# Tuning a minibinder against an anti-anti-sigma factor

The target, an anti-anti-sigma factor from Gammaproteobacteria (possibly one domain of it): MTIHAVTDDKIATITLGSTFDFSAVEEFRKAYSSQTAKEYIVDFRDTEYMDSSGLGMLLNMKRHLEGAAEKISLINCRTQVKKILLISRFEQKFHIT

The starting binder, 90 residues long: MKKTIKEIAEKAYIDLGGSKEKFEELYEKAKNKIKNEEDIAVYALSGWLEYEILGAEDENGNPVGLVSEEFLDELDEKLDEIIKKAKEEQ

Co-folded model of the target and the binder:
Amino acid sequence: MTIHAVTDDKIATITLGSTFDFSAVEEFRKAYSSQTAKEYIVDFRDTEYMDSSGLGMLLNMKRHLEGAAEKISLINCRTQVKKILLISRFEQKFHIT
Amino acid sequence: MKKTIKEIAEKAYIDLGGSKEKFEELYEKAKNKIKNEEDIAVYALSGWLEYEILGAEDENGNPVGLVSEEFLDELDEKLDEIIKKAKEEQ
């Protein structure tokens, strides 16, 4: 299992694997859907590659958590991931650190 | 008129500047691995980024395909339509 989710003190942290693309769609949905939290953190520390399907997954997550989640943060983004997030203006939808 | 999730996503992809042929290609690829119809459609629609980002650089290698706020808002609305339709069918 490459995607891991843990909720502690109303904060769900979802740690991704080395790639965040088409192959992760069902695992990612299960990860955030199985948590109940007010704040969600998507941790990219191990992620070396993300593509357009990764962006779609993040937007879909945000829409599904609307009304429950107060904040979604994307953390530990490496250069390639950060570049794609910047180009897509995802800082308008997510807290990026 | 009753539209399927696939038809809603196809129209959205075309409205955002994509081709029907490319949408079908992306949809079939996703269907071979993903069972959830909403996820299939979201994946195919997300393929607009191959179109907008990965091939859009200036002569110096700088990104010039920054997604406009208007385009991002339109994409958000299309995704909302897909999710609403998926909830009606579940």

The site on the target is mostly helical. It offers hydrophobic side chains such as Phe22, Val25, Leu55, Leu59 and Ile87, small residues at Ser52, Ser53 and Gly56, and charged ones including Arg29, Asp51, Arg63, Lys83, Arg89 and Lys93.

All structures and outcomes here are computed rather than measured, so real binding may differ. Each step mutates the baseline, meaning the best design so far, and is compared with it.

## L66F

What happens to binding of the target when the binder carries L66F?

Binding is predicted to deteriorate. A leucine in a binder loop becomes a larger aromatic residue. Neither the starting design nor this variant can be placed reliably on the target, so contacts cannot explain the drop. The starting design remains the baseline.

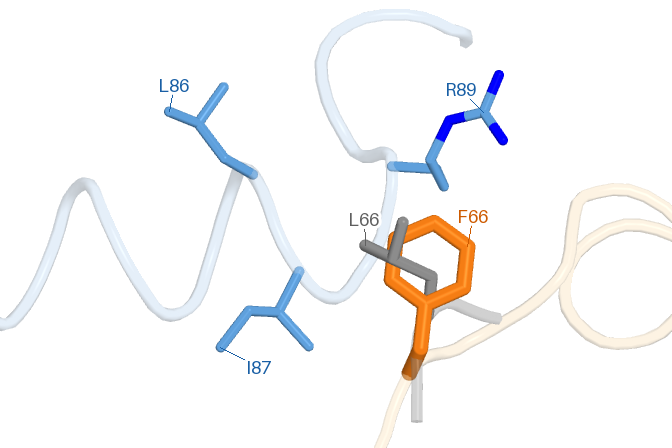
L66F is shown with the old side chain in gray, the new one in orange, and target Leu86, Ile87 and Arg89 in blue. Only one of the repeated predictions is pictured each time, with dashes for its possible hydrogen bonds; the text follows the consensus of the predictions, so the two can differ.

## L49A+L72K

Hypothetically, would L49A+L72K make this binder worse at binding the target or better?

Worse, by prediction. Binder helix 3 loses hydrophobic bulk, and helix 4 trades a leucine for a positive charge. The binding geometry stays uncertain, and neither mutation can be blamed alone. Both are dropped.

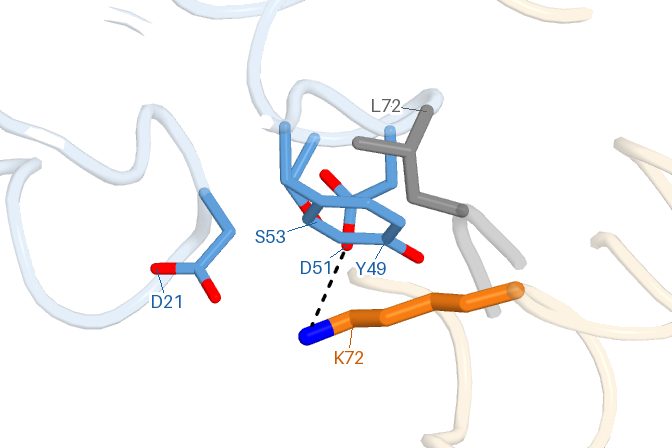
L72K is shown with the old binder laid onto the new pose, near target Asp21, Tyr49, Asp51 and Ser53.

## D39H+E77M

Is D39H+E77M something I'd regret ordering, binding-wise?

Probably; modelled binding gets worse, and the pair is discarded. Binder helices 3 and 4 each lose an acid. That might suit a site rich in arginine and lysine poorly, but there is no dependable complex to check the idea against.

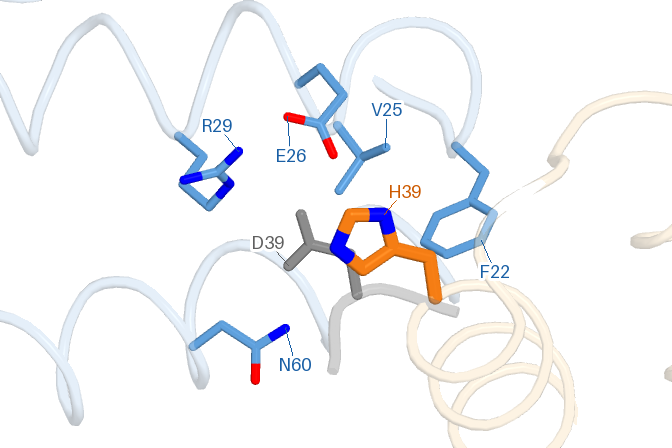
D39H appears with target Phe22, Val25, Glu26, Arg29 and Asn60.

## S46Y

Is binding to the target enhanced by the S46Y variant?

No, it is expected to be diminished. A small serine in binder helix 3 gives way to a bulky ring. Crowding is a possible cause, although the binder's placement is still unresolved. Serine stays.

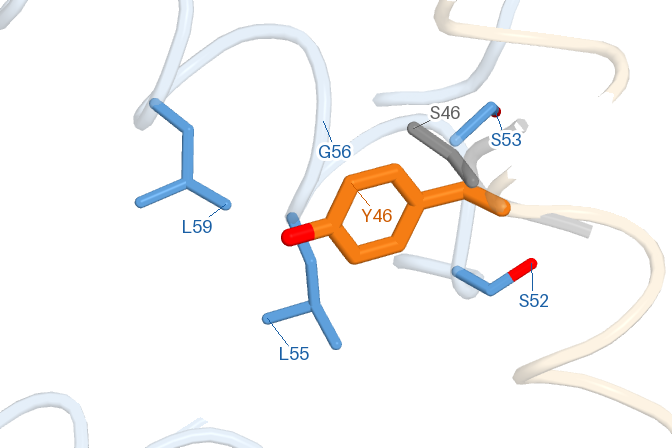
S46Y appears with target Ser52, Ser53, Leu55, Gly56 and Leu59.

## L75W

Does L75W give this binder better affinity for the target than the baseline has?

No, poorer predicted affinity. Putting the largest side chain into binder helix 4 yields no trustworthy binding geometry, so the cause remains open. The baseline keeps its leucine.

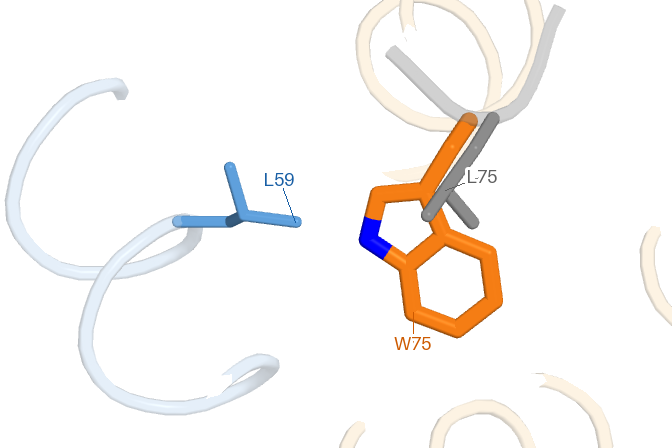
L75W is shown beside target Leu59.

## L66W

What happens to binding when the binder carries L66W?

Computed binding deteriorates, and the mutation is set aside. Tryptophan, like phenylalanine, brings an aromatic ring to this binder loop without settling the complex. There are no reliable contacts to interpret.

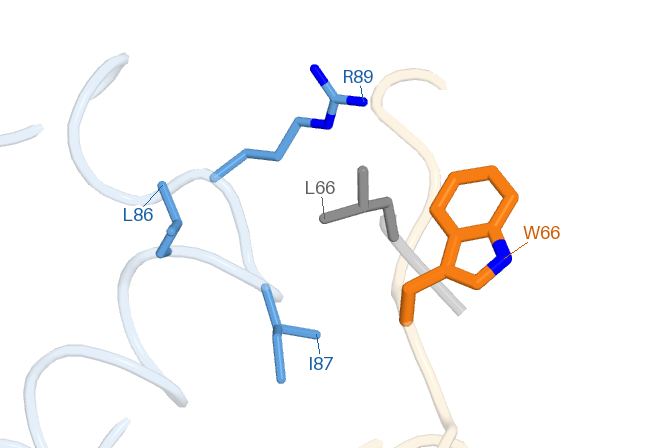
L66W is shown with target Leu86, Ile87 and Arg89.

## G47K

Would G47K make this binder worse at binding the target or better?

Far better, according to the prediction. The binder now takes up a well-defined position, yet its new Lys47, in helix 3, only grazes target Ser52. So slight a contact hardly explains the gain. Glycine is flexible and tends to destabilize helices, so replacing it plausibly steadies the helix that faces the target. G47K enters the baseline.

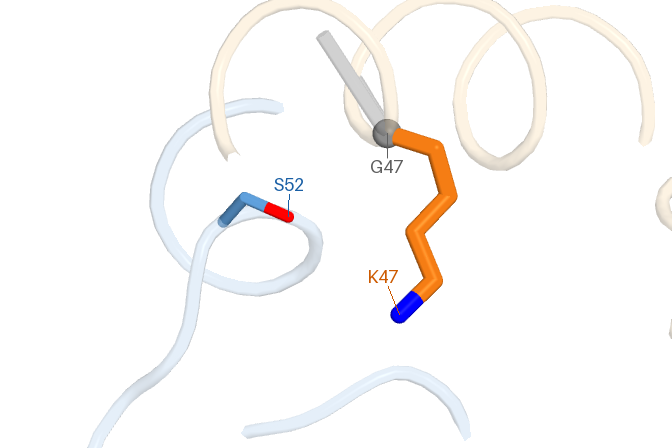
G47K is shown beside target Ser52.

## S46A+E69P

Would I regret ordering S46A+E69P, as far as binding goes?

Probably; predicted binding gets far worse. In the baseline, binder Ser46 makes a backbone hydrogen bond with target Ser52. Binder Glu69, in helix 4, lies against target Arg89, forms a salt bridge with it and hydrogen bonds to target Gln92.

With both mutations, the complex is no longer well defined. Proline removes the charge and may disturb the helix, while alanine removes a hydroxyl, but their effects cannot be separated. Neither is kept.

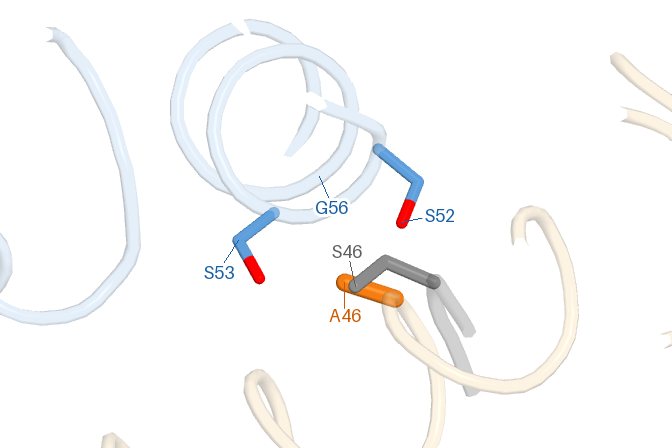
S46A appears with target Ser52, Ser53 and Gly56.

## E57M+I83V

Is binding to the target enhanced by the E57M+I83V variant?

Yes, it is predicted to be enhanced. In a binder loop, Glu57 forms a salt bridge with target Lys83 and rests on target Ile87; Met57 gives up the bridge and keeps the Ile87 contact. In binder helix 4, Val83 meets target Arg63 as the isoleucine does.

Elsewhere, binder Ile53 gains contact with target Ile84, and binder Asp76 loses its packing against target Arg63. A more hydrophobic fit around target Ile84 and Ile87 may be the benefit, though neither mutation earns the credit alone. Both are carried forward.

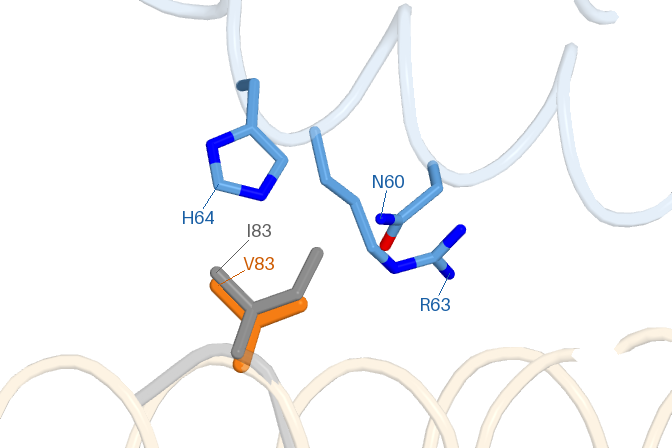
I83V appears with target Asn60, Arg63 and His64.

## G65S

Does G65S give this binder better affinity than the baseline has?

No, much poorer modelled affinity. Binder Gly65, in a loop, only brushes target Ile87, whereas serine presses against it and hydrogen bonds to its backbone. Binder Lys47 also gains a salt bridge with target Asp51, and binder Glu69 and Leu72 settle against target Gln92 and Lys93, respectively.

However, binder Tyr43 parts from target Ser53, binder Met57 leaves target Ile87, and binder Gly61 loses its backbone hydrogen bond to target Lys83. The loop may need a shape that glycine adopts most easily, so added contacts need not mean a better fit. Glycine stays.

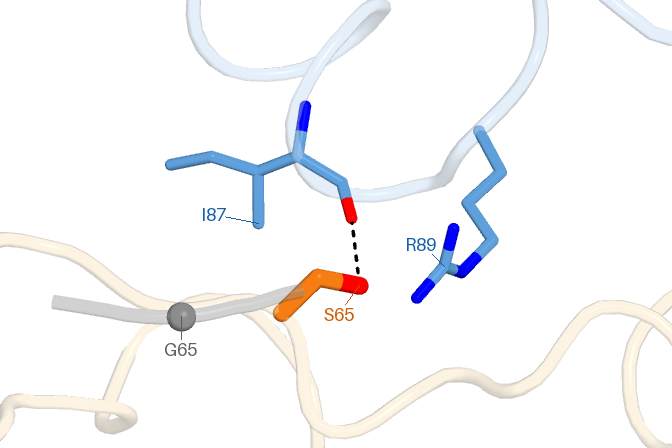
G65S is shown with target Ile87 and Arg89.

## K29T+K47S

What happens to binding of the target when the binder carries K29T+K47S?

Binding is expected to stay about level. Binder position 29, in helix 2, has no lasting target contact with either side chain, and binder Ser47 skims target Ser52 just as lysine does. Unless the mutations offset each other, the earlier gain at position 47 seems to owe more to losing glycine than to adding a charge. The baseline is unchanged.

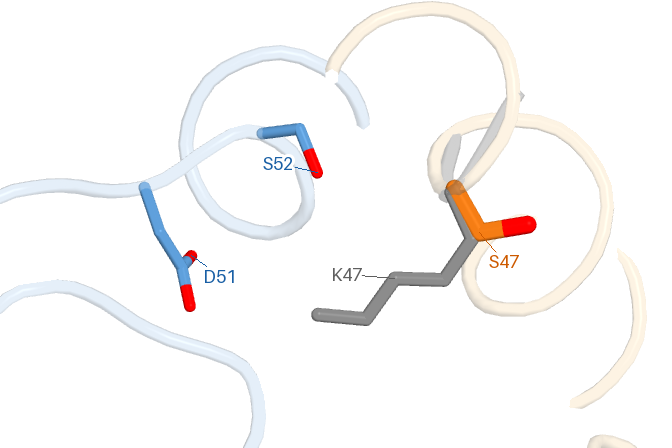
K47S is shown with target Asp51 and Ser52.

## W48R

Hypothetically, would W48R make binding to the target worse or better?

Better, as computed. Neither tryptophan nor arginine at this position in binder helix 3 makes a persistent target contact, so the effect is presumably indirect. Nearby, binder Lys47 gains a salt bridge with target Asp51, while binder Glu50 loses its hydrogen bond to target Ser52.

The helix may sit a little differently without the large ring. The same bridge also appears with G65S, so it is no guarantee of improvement. W48R joins the baseline.

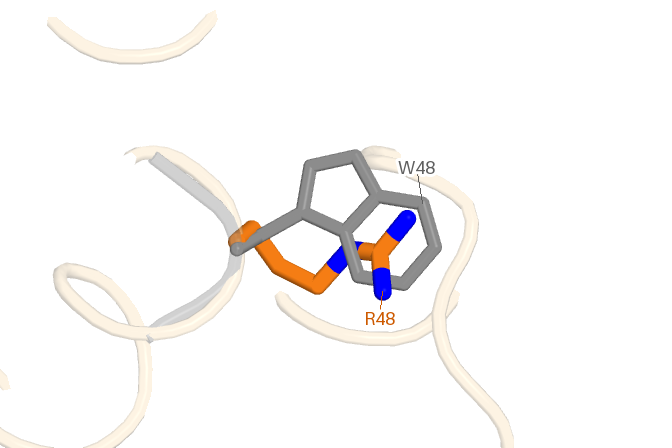
W48R is shown with no target residue close enough to be drawn.

## N36S

Is N36S something I'd regret ordering, binding-wise?

Not really; predicted binding is about unchanged. Binder Asn36, in a loop, has a glancing contact with target Arg29 that serine does not maintain. Binder Ile34 also loses contact with target Phe22, suggesting some tolerance at this edge of the interface. The mutation is not adopted.

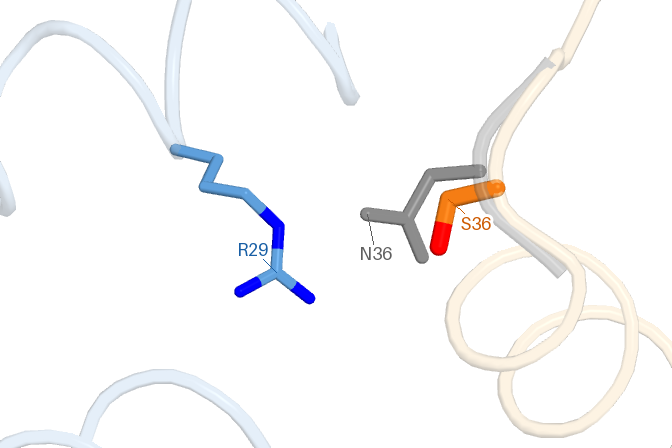
N36S is shown beside target Arg29.

## I53E

Is binding to the target enhanced by the I53E variant?

No, it is greatly diminished in the prediction. Binder Ile53, in helix 3, nestles against target Ile87, while glutamate finds no stable partner. Binder Glu50 regains its hydrogen bond to target Ser52 and binder Val83 reaches target His64, but these do not compensate. The likely problem is exchanging a hydrophobic contact for a charge that prefers water to this nonpolar patch. Isoleucine stays.

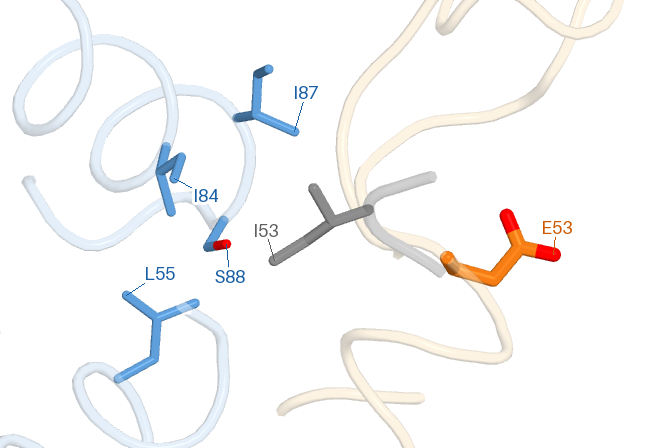
I53E appears with target Leu55, Ile84, Ile87 and Ser88.

## L66F on the current baseline

Does L66F give this binder better affinity than the current baseline has?

No, about equal predicted affinity. Binder Leu66 lies against target Ile87 and Arg89; phenylalanine keeps those contacts and extends to target Leu86, with no evident benefit. The same mutation is unfavorable in the starting design, which shows how an outcome can depend on the surrounding sequence. Leucine is retained.

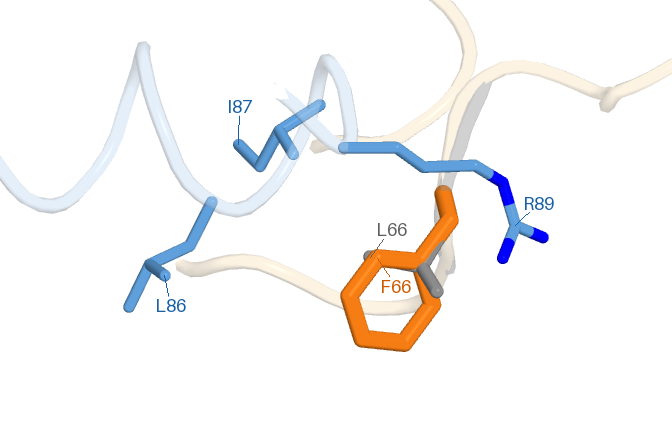
L66F appears with target Leu86, Ile87 and Arg89.

## I34E

What happens to binding when the binder carries I34E?

Modelled binding stays roughly level. Binder Ile34, in a loop, covers target Phe22 and Val25. Glutamate keeps only the Phe22 contact and sits near the like charge of target Glu26. Binder Lys33 also leaves target Phe22, and binder Glu38 loses its salt bridge with target Arg29. These changes look costly, so the contacts do not explain the even result. The baseline stands.

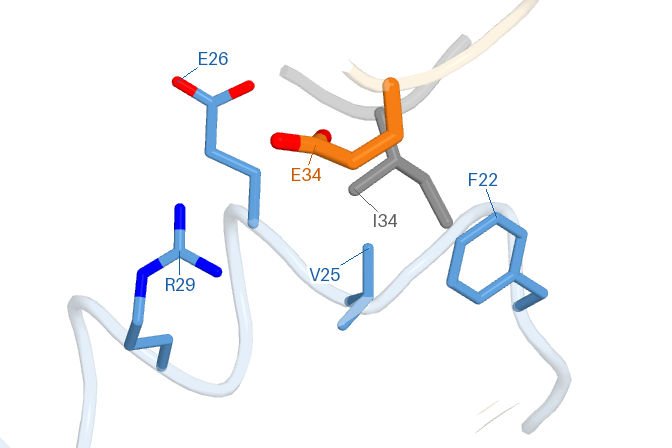
I34E appears with target Phe22, Val25, Glu26 and Arg29.

## L75N

Would L75N make this binder worse at binding the target or better?

Neither, by prediction. In binder helix 4, both leucine and the polar asparagine make only marginal contact with target Leu59, so there is probably little to lose. Binder Val67 slips away from target Ser88 without apparent cost. The mutation is not carried forward.

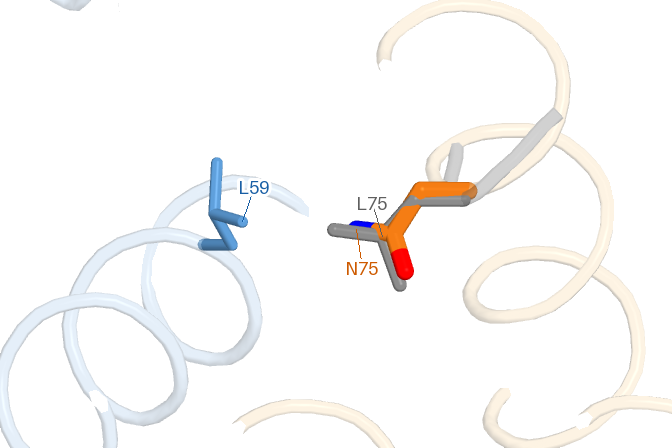
L75N is shown beside target Leu59.

## L66E

Is L66E a mutation I'd regret ordering, binding-wise?

Not really; computed binding is essentially unchanged. Like leucine, glutamate in this binder loop rests against target Ile87 and Arg89. It adds a salt bridge with Arg89 but also approaches target Glu91, so attraction and repulsion may cancel. The baseline keeps leucine.

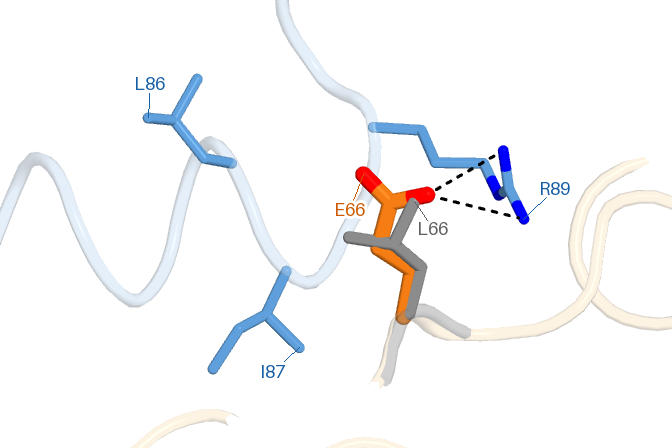
L66E is shown with target Leu86, Ile87 and Arg89.

## The resulting design

The best design overall carries G47K+W48R+E57M+I83V. It is predicted to bind far better than the starting design, and its interface is modelled with confidence.

Its sequence: MKKTIKEIAEKAYIDLGGSKEKFEELYEKAKNKIKNEEDIAVYALSKRLEYEILGAMDENGNPVGLVSEEFLDELDEKLDEIVKKAKEEQ

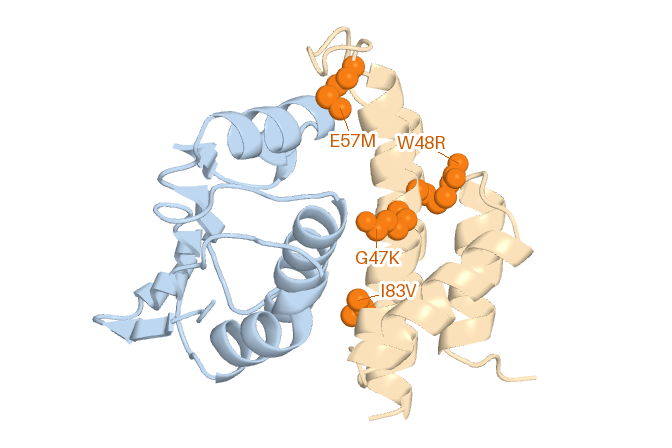
The whole final complex is shown with the target in pale blue, the binder in pale orange, and side chains that differ from the start as orange spheres.

## What this target wants from a binder

The predictions favor a steady helix laid across target Ser52 to Asn60. Binder Val42, Tyr43 and Leu49 supply hydrophobic or aromatic surface there, and the small Ser46 fits against target Ser52. Binder position 47 does better with lysine than glycine, and serine appears to serve too. Position 48 favors arginine over tryptophan, apparently indirectly.

Around target Ile87, the favored surface is nonpolar: binder Ile53, Met57, Pro63, Leu66 and Val67, with Val67 also hydrogen bonding backbone to backbone. The clearest single-mutation evidence supports keeping binder Ile53 hydrophobic and Gly65 a glycine.

The target's basic residues are met by acids in the modelled complex. Binder Glu38 and Asp39 pair with target Arg29, binder Glu69 with target Arg89, and binder Asp76 and Asp80 with target Arg63, with Asp76 also reaching target Lys93.

In the binder, the predictions argue against glycine at 47, glutamate at 53, serine at 65 and the S46A+E69P combination. Large aromatics at 46 and 75, L49A+L72K and D39H+E77M are also disfavored, though tested only in the poorly defined starting complex. Once the complex is well defined, binder positions 34, 36, 66 and 75 tolerate the substitutions tried, with no predicted gain in binding.